One arginine stands out on our target, a LysR family transcriptional regulator from Klebsiella pneumoniae. It sits in a short loop, right after two threonines and right before another arginine, making a polar, positively charged stretch of surface.

Target sequence: MQMNLFENIKIFIEIVDAGSFAQAAENLQIHRPAVTKALQQLEQESGVRLLQRTTRRLYLTPEGEEFLSSQQTVALPGRRTAGVVRAGPADPRSAAR

The binder is an antibody Fv, numbered sequentially along each chain.

Starting design: VH: EVKLEESGGGLVQPGGSMKLSCVASGFTFEVATLNWVRQSPEKGLDWVAEIDINLEEPVTHYAESVKGRFTISRDDSKNSVYLQMNNLRPEDTGIYYCTPIVNGLMYWGQGTLVTVSA VL: DVVMTQTPLSLPVSLGDQASISCRSSQSLLSSYGFRYFHWFLQKPGQSPKLLIYKLSKLASGVPERFSGSGSGTDFTLKISRVEAEDLGVYFCSQDTYKTTTFGGGTKLEIK

Folding the sequences together gives this model.
């Protein structure tokens, strides 16, 4: 679902920041399976595995780190730099191509 | 504000048993990873046990030195984590800290002293 | 298990000195996965440890900017630009990148 791409990216960022799926779901106030589904959809659409789980910790894969770095530049310009949010590439609808 | 209160420590003889408790507040307890870490002068800081909440059910992990003797558990209705310690040895002596991880950050209680001595 | 080795064991300083504390891991933490789980804790006299620096270089809330953390591969460094009395205590490094969490043996920062 290309229309949900930016929402899935936001969920992925929260998983990384919180360090767990359960904490990310609580922070975003969404159901825990929705967090897992968002990551699965993002990995399916990108064709790469973005996170690797150990028995205890989540790891970013090399692909996940690259993805996160490039998407944080594009996906969240307005949250950290006021006045950068413009119609165009940062618009979630335009990300569908 | 994260608040943690450990209790249940004291003096016990080798081979004995003891149960530690930690009551927590100031965060959403049921989504936090819960840990016990101990400190002694001889061994420094030494991770003991973890209970994590994955999507559906708790997953426990233990340091090799305590596996089979210690059991971590949680009661979300009481915002509490426990450490059941069996077959205690003198090398288990130390200050035991409750150390939840909240949003990727480890917090530490004040600790409770466990002394295993004849 | 990953062994964390801190040097020095004791670091005597005068107030206002620069201080540098080293931590070395027995396995590389430099990979894109590892550095996110390397932390520093400070245990002040009579207190429990508290988080000081997390994910290699990020300062915990309330930690002054005179503290910094850096590292690559197996070598990690905590620096204090000007030591103040409140900085005295025992500093611990930690990793939780692999199957277990392990800590360094500690470095005691103390007055000469």
């Amino acid at each position: 679902m290309q229309m949900n791409l930016f929402e899935n990216i936001k969920i992925f960022i929260e998983i990384v920041d919180a360090g767990s799926f359960a904490q990310a779901a609580e922070n975003l106030q969404i159901h825990r399976p929705a967090v897992t589904k968002a990551l699965q959809q993002l990995e399916q659409e990108s064709g790469v595995r973005l996170l690797q789980r150990t028995t205890r910790r989540l790891y970013l894969t090399p692909e996940g780190e690259e993805f996160l770095s490039s998407q944080q530049t594009v996906a969240l310009p307005g949250r950290r730099t006021a006045g950068v949010v413009r119609a165009g590439p940062a618009d979630p609808r335009s990300a569908a191509r | 504000e994260v608040k943690l209160e450990e209790s249940g420590g004291g003096l016990v003889q080798p081979g004995g048993s003891m149960k530690l408790s930690c009551v927590a507040s100031g965060f959403t307890f049921e989504v936090a990873t819960l840990n016990w870490v101990r400190q002694s002068p001889e061994k420094g800081l030494d991770w003991v046990a973890e209970i994590d909440i994955n999507l559906e059910e708790p997953v426990t992990h233990y340091a090799e030195s305590v596996k089979g003797r210690f059991t971590i558990s949680r009661d979300d209705s009481k915002n509490s984590v426990y450490l059941q310690m069996n077959n205690l040895r003198p090398e288990d002596t130390g200050i035991y800290y409750c150390t939840p991880i909240v949003n990727g950050l480890m917090y530490w209680g004040q600790g409770t002293l466990v002394t295993v001595s004849a | 298990d990953v062994v964390m080795t801190q040097t020095p064991l004791s670091l005597p300083v005068s107030l206002g000195d620069q201080a540098s504390i080293s931590c070395r891991s027995s396995q590389s933490l430099l990979s894109s996965y590892g550095f996110r789980y390397f932390h520093w804790f400070l245990q002040k006299p009579g207190q429990s440890p508290k988080l000081l620096i997390y994910k290699l270089s990020k300062l915990a809330s309330g930690v002054p900017e005179r503290f910094s953390g850096s590292g690559s591969g197996t070598d990690f460094t905590l620096k204090i630009s000007r030591v103040e009395a409140e900085d005295l205590g025992v500093y611990f490094c930690s990793q939780d990148t692999y199957k277990t969490t392990t800590f360094g043996g500690g470095t005691k920062l103390e007055i000469k």

Every structure and binding effect here is a computed estimate, untested by experiment. Each mutant is built on the working design, the best so far, and compared with it.

## Mutant 1: Three loops

The swaps are heavy-chain N54D/G104M, in CDR-H2 and CDR-H3, and light-chain T97S, in CDR-L3. The starting design has no reliable placement on the target, so the old contacts are unknown. With these swaps, predicted affinity rises sharply, and this becomes the working design.

Heavy-chain D54 nestles against target S20 and F21, hydrogen bonds to S20 and the F21 and A22 backbone, and forms salt bridges with R32 and R53. Its own backbone also bonds to R32. Heavy-chain M104 rests on target A18 and G19, while the light-chain S97 backbone bonds to target Y59. A carboxylate plausibly suits a niche lined with backbone amides and arginines, but the swaps share the credit.

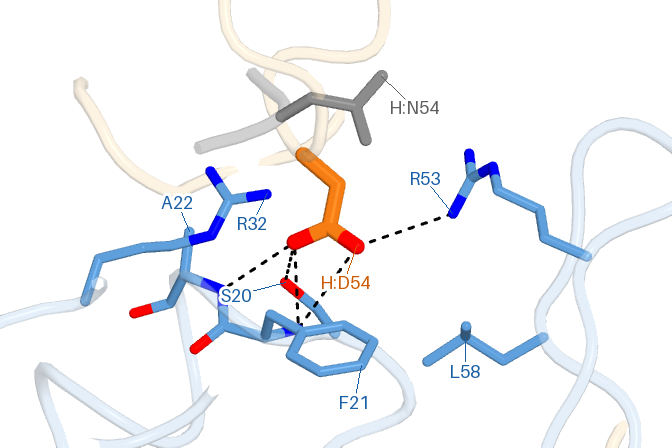
Heavy-chain N54D, old side chain in gray and new in orange, with target S20, F21, A22, R32 and R53 in blue. Here and below, any dashes link polar atoms that lie close in one sampled model; only those that persist from model to model count as bonds in the text.

## Mutant 2: An arginine in CDR-L1

Light-chain R36Y replaces an arginine that leans on target V16. Predicted affinity stays about the same, and we keep the arginine.

The tyrosine finds no lasting contact, and neighboring loop residues rearrange their packing around target L58 and Y59. The V16 contact looks dispensable.

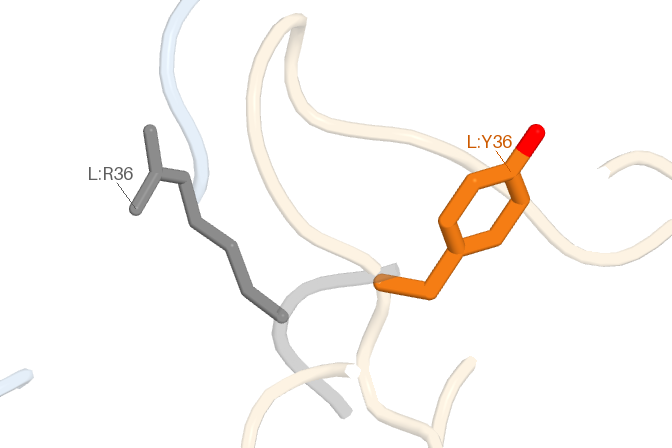
Light-chain R36Y, with the old binder overlaid on the new pose and no target residue close enough to draw.

## Mutant 3: Glycine and leucine

Heavy-chain D54G/I101L changes the aspartate beside target S20 and an isoleucine that grazes target R57. The takeaway: predicted binding deteriorates badly, and both swaps are dropped.

No dependable pose remains. Glycine cannot supply the carboxylate's hydrogen bonds or charge, which is the likelier explanation, though the leucine may contribute.

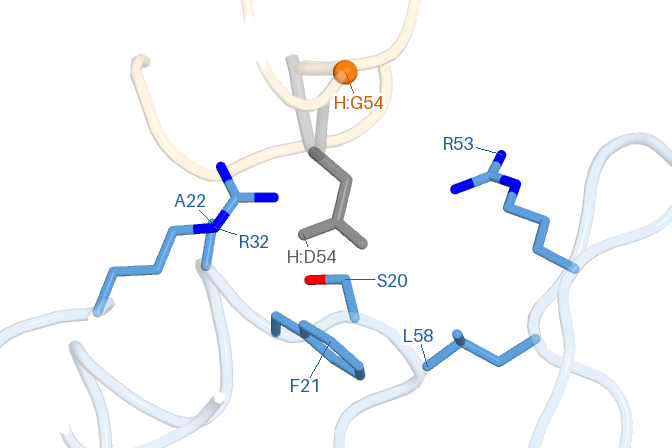
Heavy-chain D54G, with target S20, F21, A22, R32 and R53.

## Mutant 4: Asparagines in CDR-L3

Light-chain S97N/T101N replaces a serine whose backbone bonds to target Y59 and a threonine that hydrogen bonds to target R56. With both applied, binding is presumably maintained, and the working design stands.

The asparagines only brush target R57 and R56, respectively. Light-chain D96 picks up a salt bridge with R56, which may offset the lost bonds.

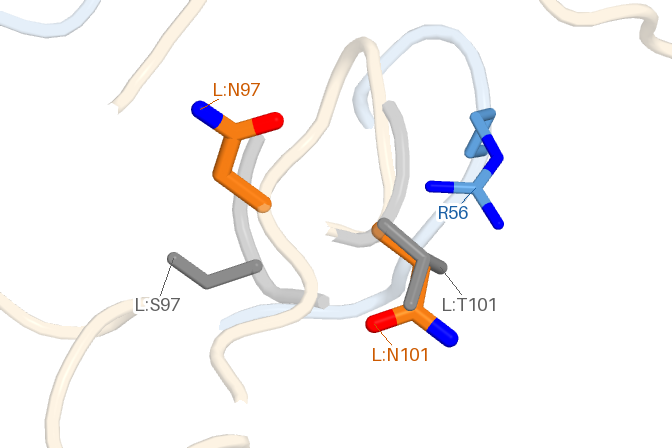
Light-chain S97N/T101N near target R56, with the old binder overlaid on the new pose.

## Mutant 5: Smaller side chains

Heavy-chain V31A/M104G comes with light-chain K99G. The valine sits against target A22, Q23 and E26, the methionine covers A18 and G19, and the lysine hardly reaches R56. Against the working design, the trio greatly lowers predicted affinity and is discarded.

The binder no longer docks convincingly. Stripping nonpolar contact from the target's helical patch could explain this, as could floppier loops from the new glycines.

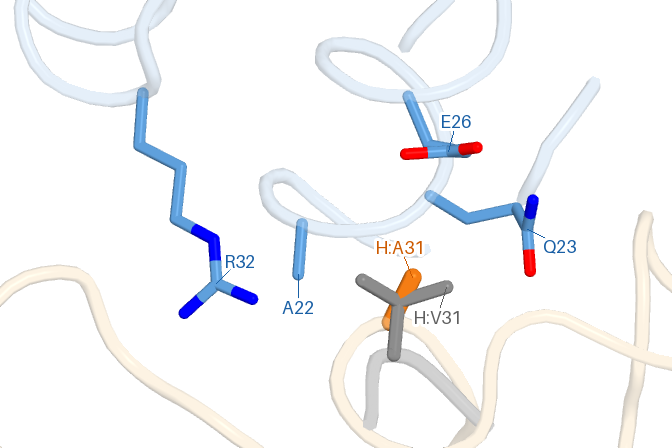
Heavy-chain V31A, with target A22, Q23, E26 and R32.

## Mutant 6: Proline in CDR-L3

Consider light-chain Y98P, at a tyrosine that skims target R56 and Y59. Predicted affinity is raised, and the proline joins the working design.

It packs against target Y59. Nearby, light-chain Y37 settles onto target L58, light-chain D96 onto R57, and the light-chain S97 backbone bonds to R56. Proline restricts the backbone, so it may hold the loop in a shape that fits this stretch.

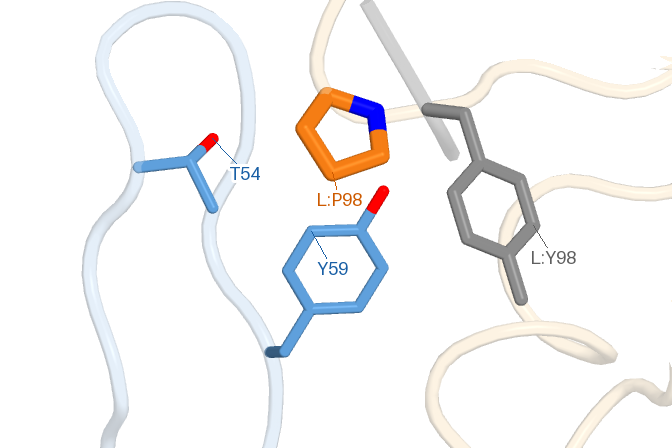
Light-chain Y98P with target T54 and Y59, the old binder overlaid on the new pose.

## Mutant 7: Phenylalanine and glutamate

Light-chain L30F/D96E changes a leucine with no stable target contact and the aspartate that forms a salt bridge with target R57. Modeled affinity falls steeply, so neither swap stays.

The phenylalanine makes no lasting contact either. The glutamate keeps the salt bridge and adds a backbone bond to target Y59, but the binder shifts position. The contacts alone don't explain the drop.

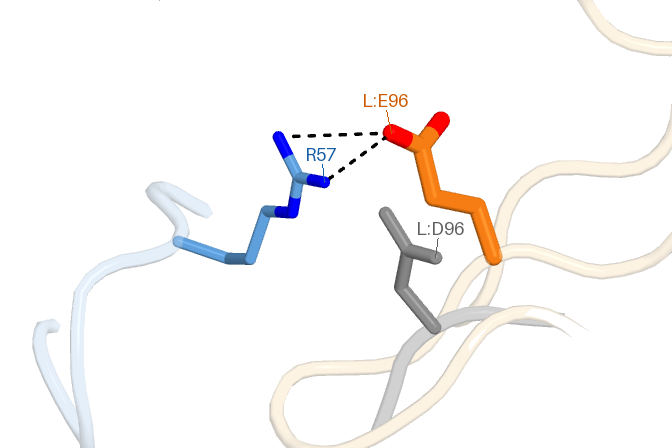
Light-chain D96E, with target R57.

## Mutant 8: Two aspartates

Heavy-chain D52E lengthens an aspartate at the fringe of target R56, and light-chain D96Y replaces the one paired with target R57. Predicted affinity goes far down, and the pair is set aside.

There is no trustworthy pose to inspect. A bulky, neutral tyrosine cannot form the salt bridge, a plausible cause, although the glutamate's part is unresolved.

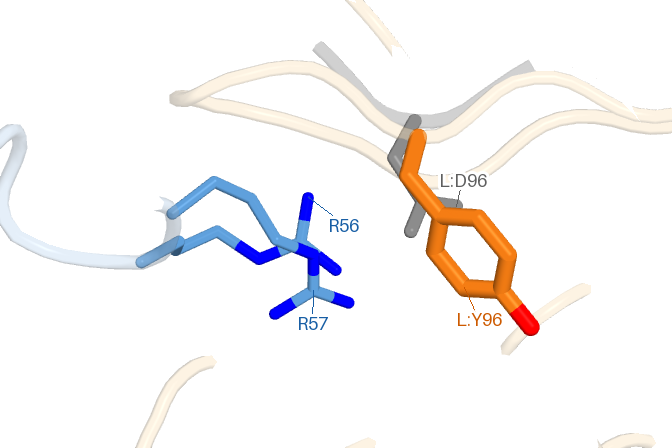
Light-chain D96Y with target R56 and R57, the variant overlaid on the earlier pose.

## Mutant 9: Alanines in CDR-L1

In light-chain G34A/Y37A, the glycine has no regular target partner, while the tyrosine lies along target R57, L58 and Y59 and hydrogen bonds to the L58 backbone. The upshot is that predicted binding deteriorates, so we keep the working design.

Neither alanine holds on to the target. Losing the tyrosine's ring and hydroxyl probably costs more than a new salt bridge from light-chain D96 to target R56 repays.

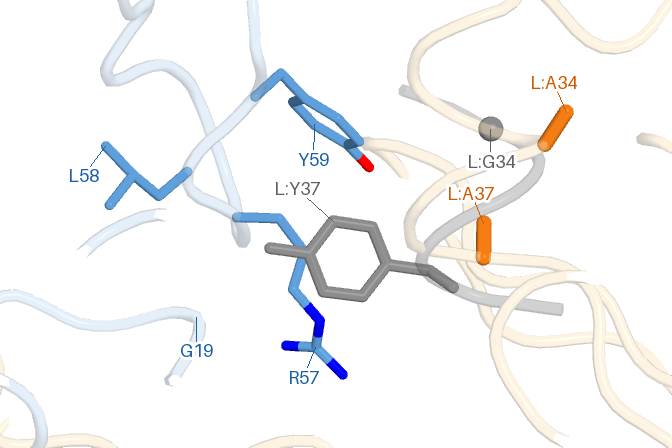
Light-chain G34A/Y37A, with target G19, R57, L58 and Y59.

## Mutant 10: One methyl group

Light-chain T100S trims a threonine whose backbone bonds to target R56. With serine there, binding is expected to be maintained, and the swap is not adopted.

The bond survives, as makes sense for one made by the backbone. Light-chain Y37 loses its packing on target L58 at no evident cost.

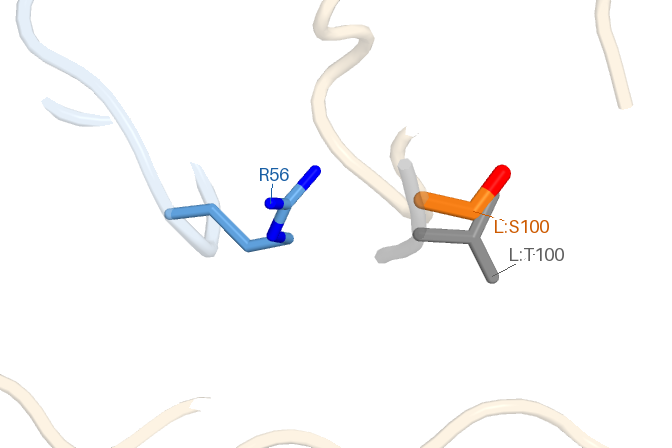
Light-chain T100S, with target R56.

## Mutant 11: Methionine in CDR-H2

Heavy-chain L55M alters a leucine whose backbone bonds to target R32. The swap keeps predicted affinity at baseline, and the leucine stays.

Methionine makes only glancing contact with R32, suggesting that this backbone bond adds little.

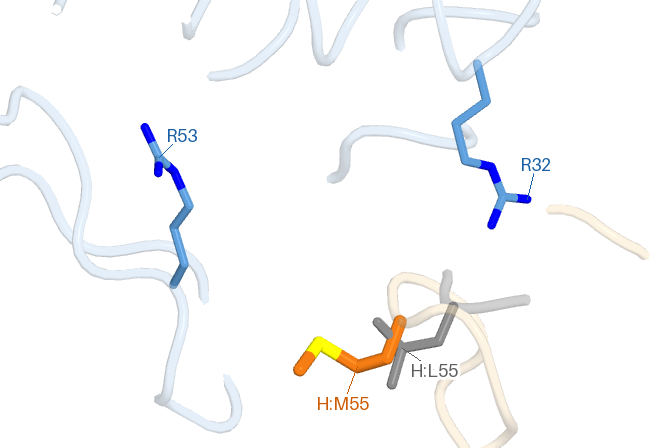
Heavy-chain L55M, with target R32 and R53.

## Mutant 12: A lysine in CDR-L2

Take light-chain K55H, at a lysine that hydrogen bonds to the backbone of target D17. Predicted affinity is neither raised nor lowered, so the working design is unchanged.

The shorter histidine has no persistent contact, and the binder moves. The lysine's bond appears optional.

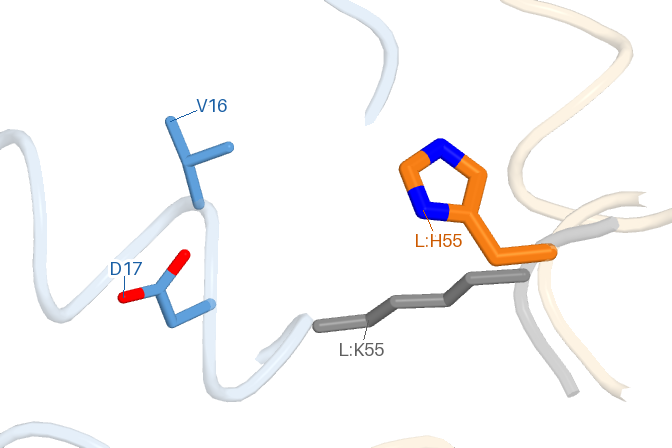
Light-chain K55H, with target V16 and D17.

## Mutant 13: Proline and serine

Light-chain L30P/G34S changes two CDR-L1 residues, neither in steady contact with the target. Predicted affinity rises, and both swaps enter the working design.

The new residues make no steady contact either. Elsewhere, heavy-chain D52 gains a salt bridge with target R53, and light-chain P98 leaves target Y59. A stiffer loop might help indirectly, but the contacts offer no clear explanation.

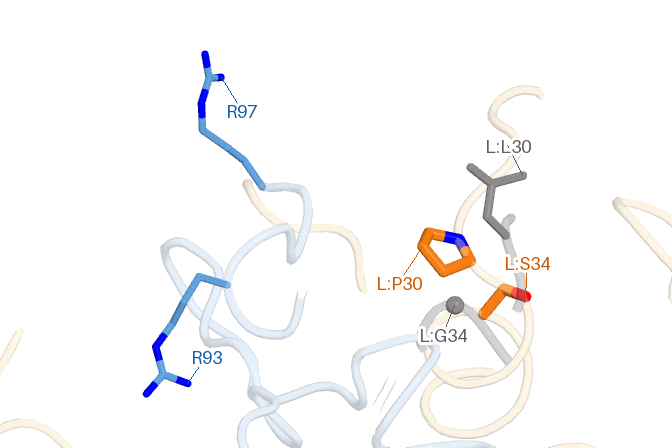
Light-chain L30P/G34S, with target R93 and R97.

## Mutant 14: Acids and an aromatic

Heavy-chain D52E/D54V comes with light-chain Y37W. Both aspartates pair with target R53, and D54 also fills the S20 niche. The tyrosine lies on target R57 and L58. Predicted affinity goes down, and the swaps are left behind.

The pose shifts. The glutamate pairs with target R57 instead, and the tryptophan keeps the L58 backbone bond while packing on G19, R57 and Y59. Valine holds none of D54's contacts, making it the leading suspect.

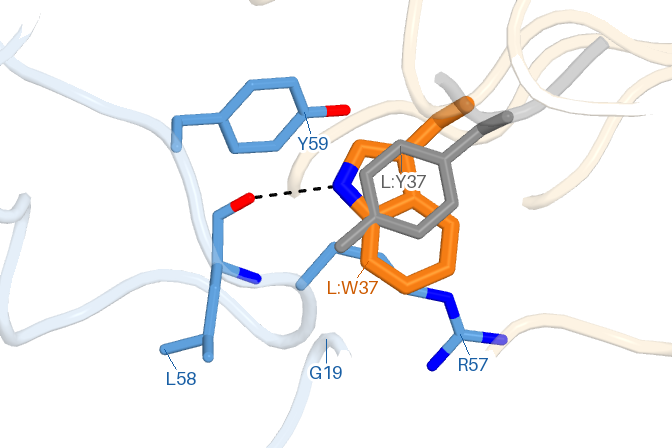
Light-chain Y37W, with target G19, R57, L58 and Y59.

## Mutant 15: A threonine in CDR-H1

Heavy-chain T33I replaces a threonine with no consistent target contact. The takeaway: predicted binding holds steady, and we keep the threonine.

Isoleucine just reaches target R57. Heavy-chain D52 and D54 lose their salt bridges with target R53, while light-chain Y33 and P98 gain packing on target L60 and Y59. Either these changes cancel, or the bridges matter little.

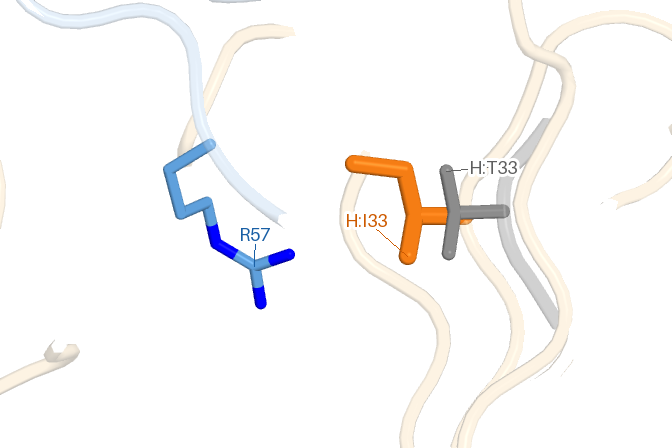
Heavy-chain T33I, with target R57.

## What this target wants

The best design is mutant 13, carrying heavy-chain N54D/G104M and light-chain L30P/G34S/T97S/Y98P. Its predicted binding is far better than the start's, with moderate confidence in the modeled interface.

Final design: VH: EVKLEESGGGLVQPGGSMKLSCVASGFTFEVATLNWVRQSPEKGLDWVAEIDIDLEEPVTHYAESVKGRFTISRDDSKNSVYLQMNNLRPEDTGIYYCTPIVNMLMYWGQGTLVTVSA VL: DVVMTQTPLSLPVSLGDQASISCRSSQSLPSSYSFRYFHWFLQKPGQSPKLLIYKLSKLASGVPERFSGSGSGTDFTLKISRVEAEDLGVYFCSQDSPKTTTFGGGTKLEIK

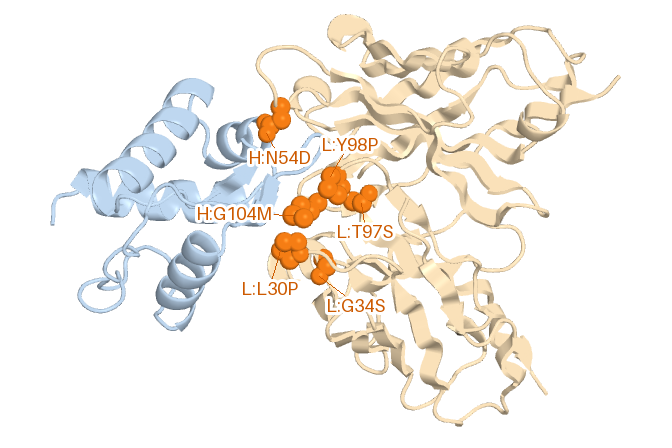
The whole final complex, target in pale blue and binder in pale orange, with side chains that differ from the start as orange spheres.

The predictions favor acidic side chains facing the target's arginines: heavy-chain E50 at R56 and R57, heavy-chain D52 at R53, and light-chain D96 at R57. Heavy-chain D54 looks especially valuable, perhaps more for its hydrogen bonds around target S20 than for its salt bridge.

They also favor nonpolar bulk at heavy-chain V31 and M104 against the helical patch, and an aromatic hydrogen-bond donor, light-chain Y37, along target R57 and L58. Proline helps at light-chain 98, in a loop that grips target T55 and R56 largely through its backbone. Light-chain P30 and S34 help as a pair, while light-chain 36, 55 and 100 and heavy-chain 33 and 55 tolerate the swaps tried.

The changes to avoid are replacing heavy-chain D54 or light-chain D96, lengthening heavy-chain D52, and shrinking heavy-chain V31, heavy-chain M104 or light-chain Y37. Each lowers predicted binding in combination with other swaps, so its individual cost remains an inference.